# Changing a nanobody against a cupin domain-containing protein

The target is a cupin domain-containing protein from Alphaproteobacteria.

Target sequence: MAKVIRVSDKSDIQEAPGLDAVAELGIEYGVLAEMPARGLSFAKGRVPSGGTVPMHAGPGDYALFVTAGSGFLTLYNAEGAETDRLRYAPGDLILFPPNSQHGWINDAETDFEWFGVDIAAG

Starting nanobody, numbered sequentially like the target: QVQLVESGGGLVQAGGSLRLSCAASGSISPSANMGWYRQAPGKQRDFLAVIISESFLRYADSVKGRFTISRDNAKNTAYLQMNSLKVEDTAVYYCAAEIIGVGGLAYWGQGTQVTVSS

Co-folded model of the target and the binder:
Amino acid sequence: MAKVIRVSDKSDIQEAPGLDAVAELGIEYGVLAEMPARGLSFAKGRVPSGGTVPMHAGPGDYALFVTAGSGFLTLYNAEGAETDRLRYAPGDLILFPPNSQHGWINDAETDFEWFGVDIAAG
Amino acid sequence: QVQLVESGGGLVQAGGSLRLSCAASGSISPSANMGWYRQAPGKQRDFLAVIISESFLRYADSVKGRFTISRDNAKNTAYLQMNSLKVEDTAVYYCAAEIIGVGGLAYWGQGTQVTVSS
């Protein structure tokens, strides 16, 4: 049966309060749905105005769709040095291959918000 | 804040078995995908297995049927049972916890050496 999940409702961030590990990144997030047999998880996230997120990466693929806010995606080489800053805006789709080291700078007066799909390794 | 510590590596003869453990400290909860990887000298890190839930497991073809991943959420620990070991299984074995919903966030252990002698 088809299911409608409201991603853009800002109050829904609280539906799945985040892990403390996410708090060290300065990210608030909630898991919206999972398809474990396909290795897929669907979530929404937020970085408050003025927040920064340090370099991180994972072994799976990740797709992120910006739902609100503008700021910078920071990119890093294998040695951990910042190599690029790319502006993001609502409507942008950002794809992260495995082990893509990245971070965020929300230099705006508003929150940075996204919908994301985690794709498990393997 | 989150630390992963692998244990159970060592020297074993071909055909033997080892069980690796990955104990997580900190707030890793059942929201993480726990996985095992290995890296032989001069090679890239290879995926071996991941456990998403008690009922969903993925394995690399090279280890399917020989290795079994499992998880004890109460102990915040993942396991890799390795049977019928071969010399080509010699590598440093790494545990990873991939946090669901954060966009490519994973924590890695320091690794444990597994050496399979002929």

However plausible they look, all structures and binding effects here are computed, not measured.

## Round 1

E98T/G104M sends predicted affinity sharply down from the starting design. In the binder's CDR3, Glu98 lies against target Pro59 and hydrogen-bonds to the Gly60 backbone, while binder Gly104 pairs with the backbone of target Ala57 and Gly58. The variant has no reliable binding pose. Methionine may crowd this close approach, but threonine could also be responsible. The starting design remains the incumbent.

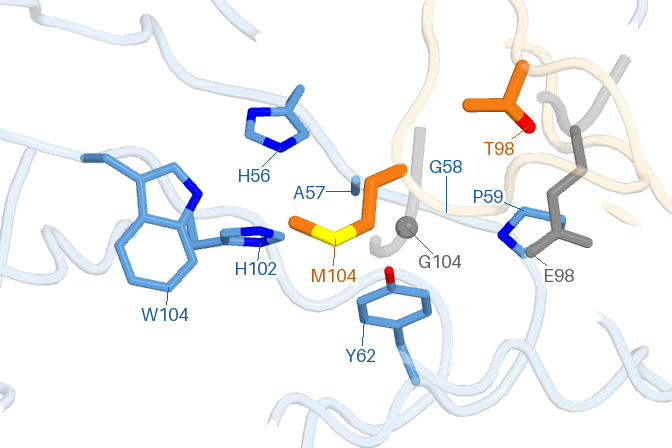
G104M and E98T near target Ala57, Gly58 and Pro59, with old side chains gray, new ones orange and target residues blue. Dashes in these pictures mark polar contacts in a single prediction; the text follows the consensus of the predictions, so the two can differ.

## Round 2

Against the incumbent, S31N/N33W wins on predicted affinity. In CDR1, Asn33 only grazes target Ala120, whereas tryptophan spreads across target Gly39, Leu40, Ser41, Asp118, Ile119 and Ala120. Binder position 31 gains just a faint touch on target Glu34, so the broad ring is the likelier contributor, though neither change is tested alone.

Binder Arg58 also gains a hydrogen bond to the target's Arg38 backbone. Binder Glu98 loses its bond to target Gly60 and sits near the like-charged Asp118. Both changes carry forward.

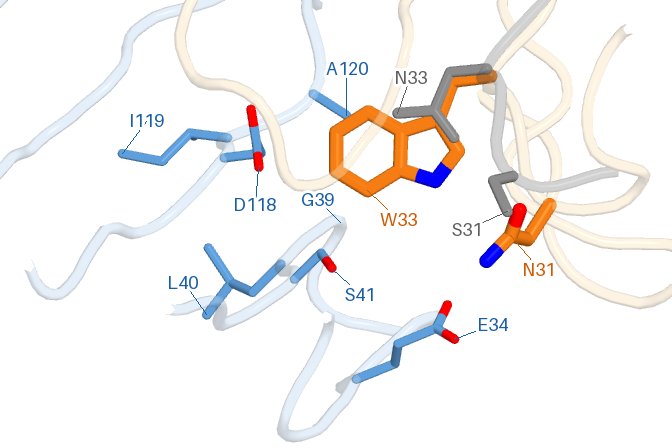
N33W and S31N with target Glu34, Gly39 to Ser41 and Asp118 to Ala120.

## Round 3

Modelled binding strength for I99Y/G104I seems far lower than for the incumbent. Binder Ile99 only brushes target Val22 and Tyr29, and binder Gly104 bonds through its backbone. Both gain bulk, and no convincing pose emerges. Branched isoleucine may deny the loop a shape that glycine permits, although the tyrosine cannot be excluded.

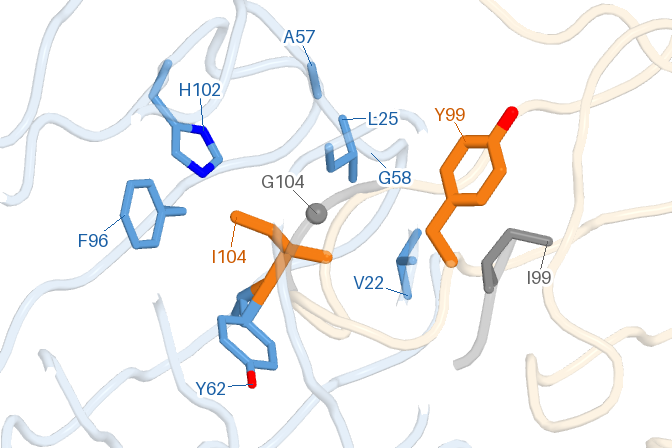
G104I and I99Y near target Val22, Leu25, Ala57 and Gly58.

## Round 4

With E98Y/I100V/G103D, the binder's predicted affinity climbs. Replacing binder Glu98 removes a negative charge beside target Asp118. The tyrosine hydrogen-bonds to that aspartate and rests against it and Gly58.

Binder Gly103 offers only a backbone bond to target His56. Aspartate adds hydrogen bonds with target His56, His102 and Trp104 and packs against His56, Tyr62 and Trp114, suggesting that these polar rings suit a short carboxylate.

In exchange, binder Val100 contacts target Asp118 more loosely than isoleucine does, and binder Gly104 loses its bond to target Ala57. All three changes enter the incumbent, their individual shares unknown.

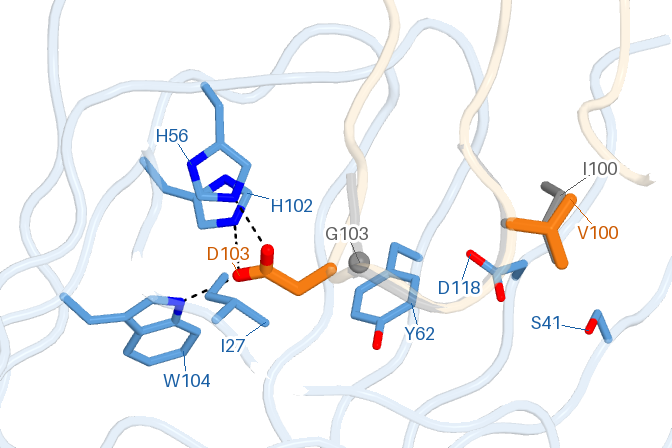
G103D and I100V with target His56, Tyr62, His102, Trp104 and Asp118.

## Round 5

For V102F, the affinity prediction points steeply down. Binder Val102 nestles against target Val22, Ile27 and Tyr29, but phenylalanine leaves no dependable pose. Both side chains are hydrophobic, so the ring is probably too large for this spot.

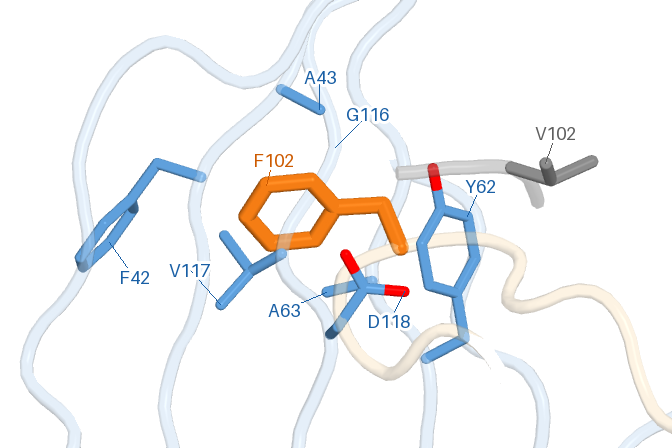
V102F laid onto the earlier pose, near target Phe42, Ala43, Tyr62 and Asp118.

## Round 6

S29D/I99P/D103E loses heavily to the incumbent on predicted affinity. Binder Ser29 and Ile99 make only glancing contacts, while Asp103 bonds to target His56, His102 and Trp104. The variant cannot be placed with confidence. Glutamate keeps the charge but may overshoot those partners, and proline may distort CDR3. Neither effect can be separated from the new charge in CDR1.

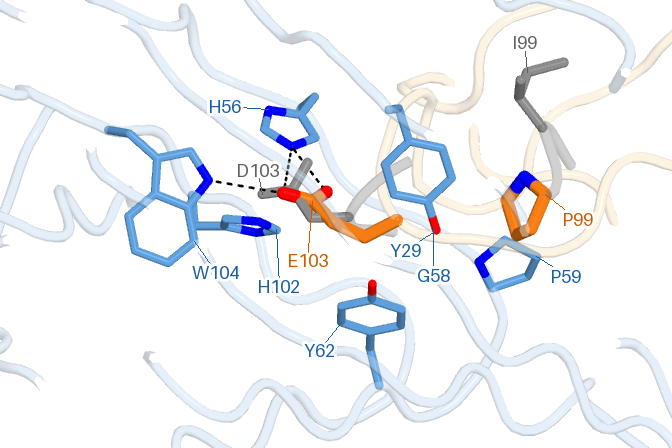
D103E and I99P near target Tyr29, His56, Tyr62, His102 and Trp104.

## Round 7

Binding for W33R/D103G is expected to be much weaker than the incumbent's. Binder Arg33 trades tryptophan's broad packing for a hydrogen bond to target Ser41. Binder Gly103 gives up aspartate's bonds and merely skims target His56, Tyr62 and their neighbors. CDR2 loses contacts too. The result fits both original side chains being anchors, without showing which matters more.

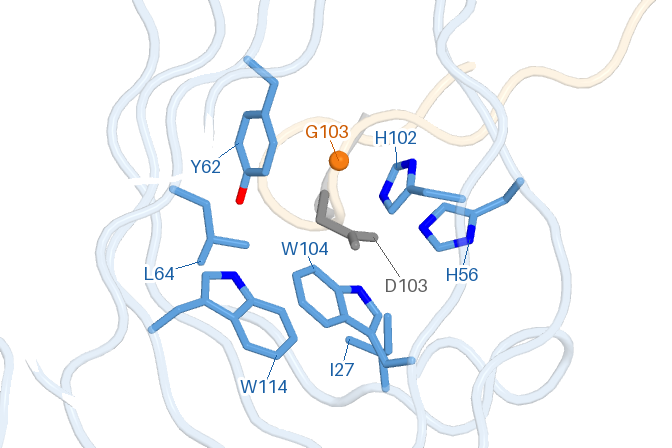
D103G among target His56, Tyr62, His102, Trp104 and Trp114.

## Round 8

Under F56I/G104D/Y107S, modelled affinity falls a long way. In the incumbent, CDR2 Phe56 covers target Pro36 and Ala37, binder Tyr107 leans on target Ala21, and binder Gly104 pairs with target Gly58. The variant finds no credible pose. Losing aromatic surface and putting a charge at a close backbone contact are both plausible costs.

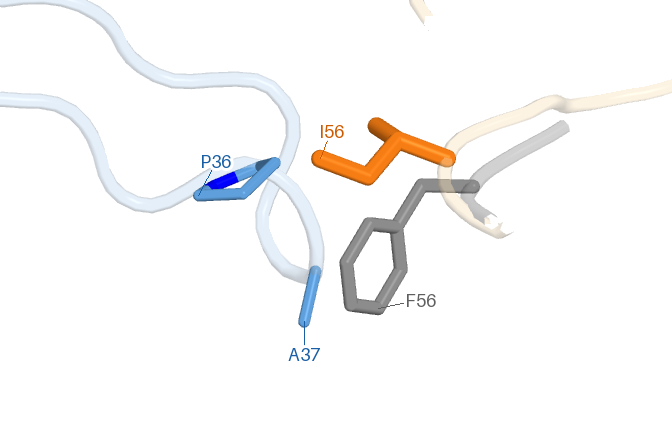
F56I laid onto the earlier pose, beside target Pro36 and Ala37.

## Round 9

S29V moves predicted affinity down. In CDR1, serine's faint contact with target Leu19 becomes valine's faint contact with target Tyr29. Farther away, CDR2 gains packing on target Arg38 and Gly39, but binder Arg58 loses its bonds to the target's Arg38 and Ala120 backbones. That rearrangement may explain the decline, as the local contacts say little.

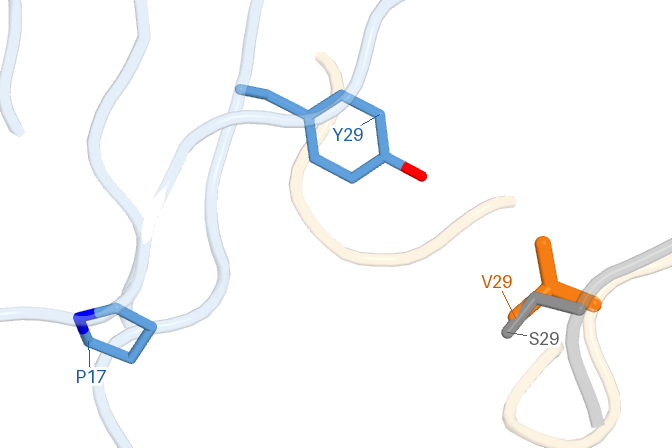
S29V with target Pro17 and Tyr29.

## Round 10

Against the incumbent, I99V loses by a wide predicted margin. Binder Ile99 lightly touches target Leu19, Val22, Tyr29 and Asp118, while valine keeps no lasting contact. Binder Arg58 loses bonds to target Arg38 and Ala121, though CDR3 recovers contacts with target Ala57 and Pro59. These differences hardly explain so large a drop. Isoleucine may help hold the loop's shape.

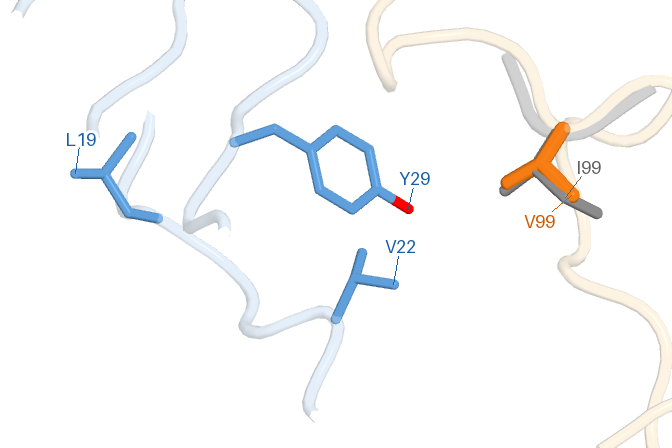
I99V near target Leu19, Val22 and Tyr29.

## Round 11

Computed binding strength for G101D/D103L/G104Q looks far below the incumbent's. Binder Gly101 and Gly104 make backbone bonds to target Asp118 and Gly58, respectively, and the variant has no trustworthy pose. Aspartate at 101 could repel target Asp118, leucine cannot replace binder Asp103's side-chain hydrogen bonds, and glutamine may crowd position 104.

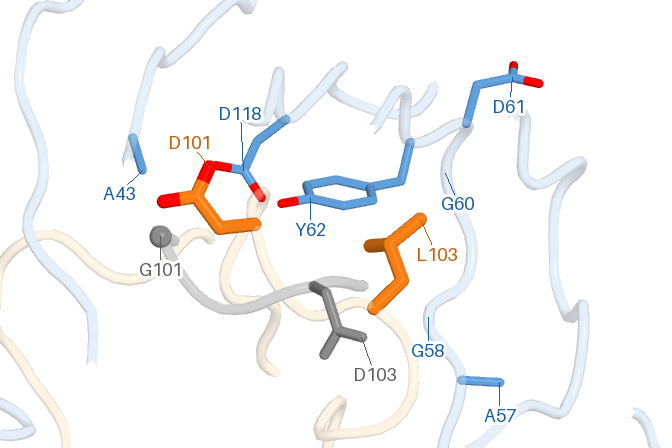
D103L and G101D laid onto the earlier pose, near target Ala57, Gly58, Tyr62 and Asp118.

## Round 12

With G101A alone, predicted affinity plunges. Binder Gly101 bonds through its backbone to target Asp118, and a single added methyl group leaves no well-defined pose. The position seems to need glycine, either for lack of room or for backbone angles that other residues disfavor.

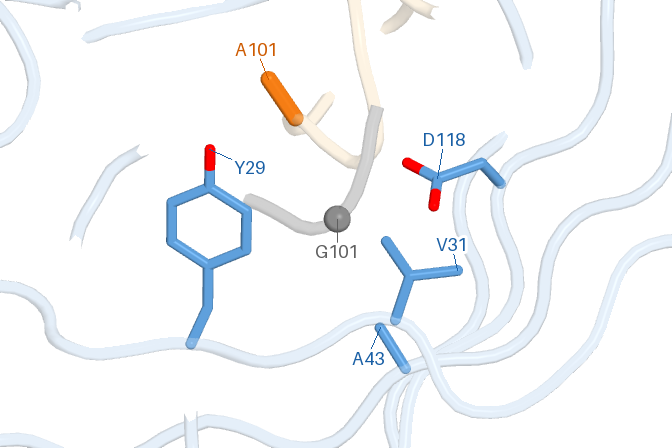
G101A laid onto the earlier pose, near target Tyr29, Val31, Ala43 and Asp118.

## Round 13

The affinity forecast for I28L/I99T/V102A is strongly down. Binder Ile28 and Ile99 touch the target only lightly, around Leu19, while binder Val102 packs against target Val22, Ile27 and Tyr29. No reliable pose remains. Alanine may underfill the space that phenylalanine seems to overfill, but shortening Ile99 is already costly by itself.

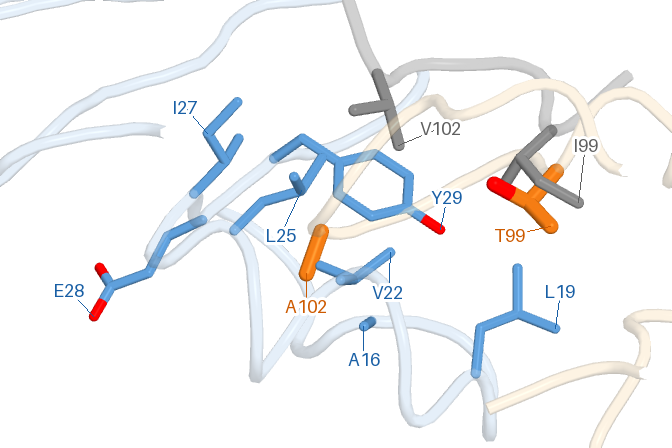
V102A and I99T laid onto the earlier pose, near target Leu19, Val22, Ile27 and Tyr29.

## Round 14

S27K/I52V/R58D trails the incumbent badly in predicted affinity. Binder Ser27 bonds to the target's Gly18 backbone, binder Ile52 packs on target Pro36 and Ala120, and binder Arg58 bonds to the backbone of target Arg38, Ala120 and Ala121. The variant's placement is uncertain. Aspartate cannot donate hydrogen bonds to carbonyls as arginine does, making R58D a likely but unproven cause.

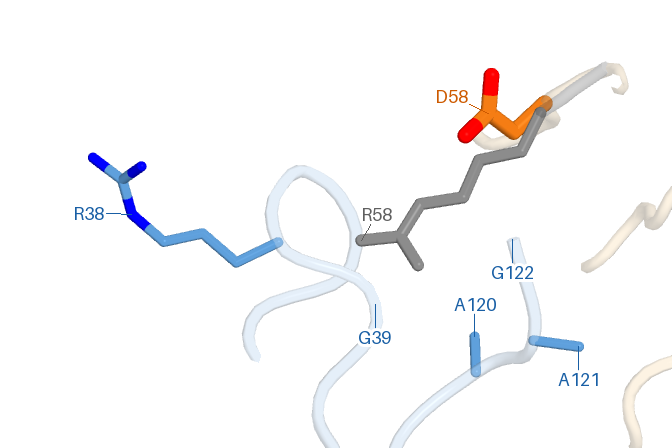
R58D laid onto the earlier pose, near target Arg38, Ala120 and Ala121.

## Round 15

Predicted binding for L105H appears stronger than for the incumbent. In CDR3, histidine packs against target Leu25 and His56 just as leucine does, so its own contacts do not explain the gain. Elsewhere, binder Val2 and Ser27 gain backbone hydrogen bonds to target Asp20, while binder Val102 loses packing on target Ile27 and binder Asp103 on target His56. The binder may be seated a little differently. L105H joins the incumbent.

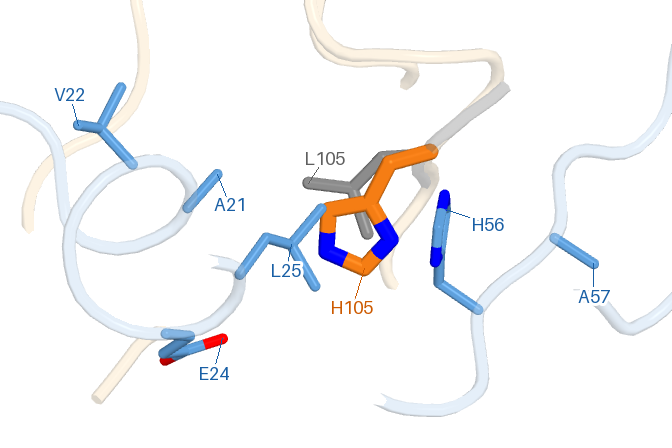
L105H with target Ala21, Glu24, Leu25 and His56.

## Round 16

Once G104M/H105M/Y107L is made, modelled affinity drops steeply. The pose shifts: binder Met104 takes over His105's place against target Leu25 and His56, and binder Met105 moves to target Ala57 and Pro59. Binder Leu107 rests on target Gly18, without tyrosine's hydrogen bonds to target Ala21 and Glu24. The binder's N-terminus also releases target Asp20. CDR3 seems to have slipped out of register, and the incumbent stands.

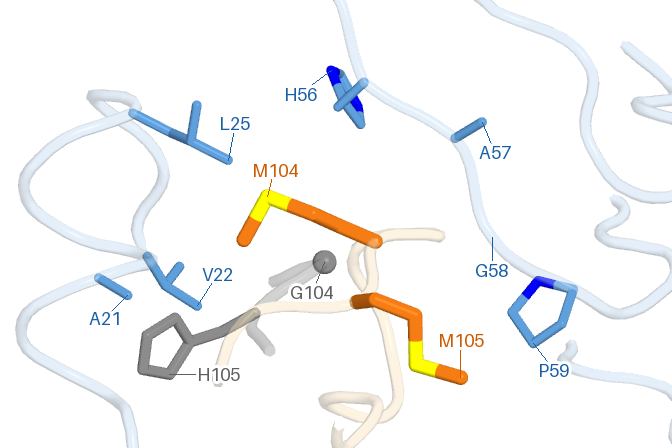
G104M and H105M, with the old binder laid onto the new pose, near target Leu25, His56, Ala57 and Pro59.

## What this target wants from a binder

The best design comes from round 15. It carries S31N/N33W/E98Y/I100V/G103D/L105H and is predicted to bind far better than the start, with a confidently modelled interface.

Final sequence: QVQLVESGGGLVQAGGSLRLSCAASGSISPNAWMGWYRQAPGKQRDFLAVIISESFLRYADSVKGRFTISRDNAKNTAYLQMNSLKVEDTAVYYCAAYIVGVDGHAYWGQGTQVTVSS

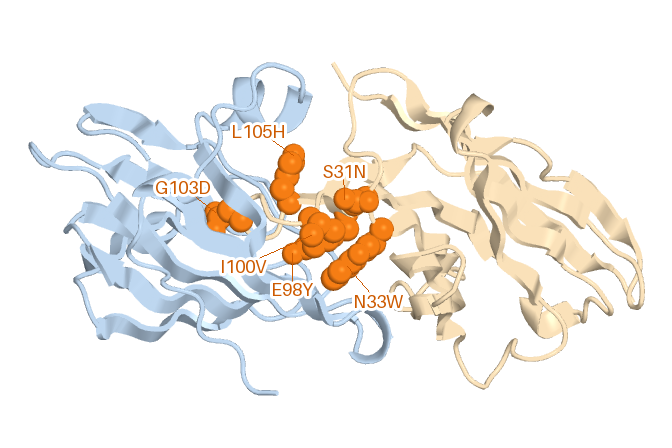
The final complex, with the target pale blue, the binder pale orange and side chains that differ from the start as orange spheres.

The predictions favor a compact CDR3 with a short acid, Asp103, bonding to target His56, Tyr62, His102 and Trp104. Around it, they favor binder Gly101 and Gly104 for close backbone contacts, modestly sized Val102 against target Tyr29, His105 against target Leu25 and His56, and full-length Ile99.

Aromatic side chains supply much of the remaining surface: binder Trp33 over target Gly39 to Ser41 and Asp118 to Ala120, binder Tyr98 bonding to target Asp118, binder Phe56 on target Pro36, and binder Tyr107 at target Ala21 and Glu24. Binder Arg58 provides a long hydrogen-bond donor for the target's backbone.

The predictions disfavor a side chain at binder position 101, a large ring at 102, and valine at 29 or 99. Replacing Gly104 or Asp103 and placing acids near target Asp118 also look unfavorable, though that evidence comes only from combined changes.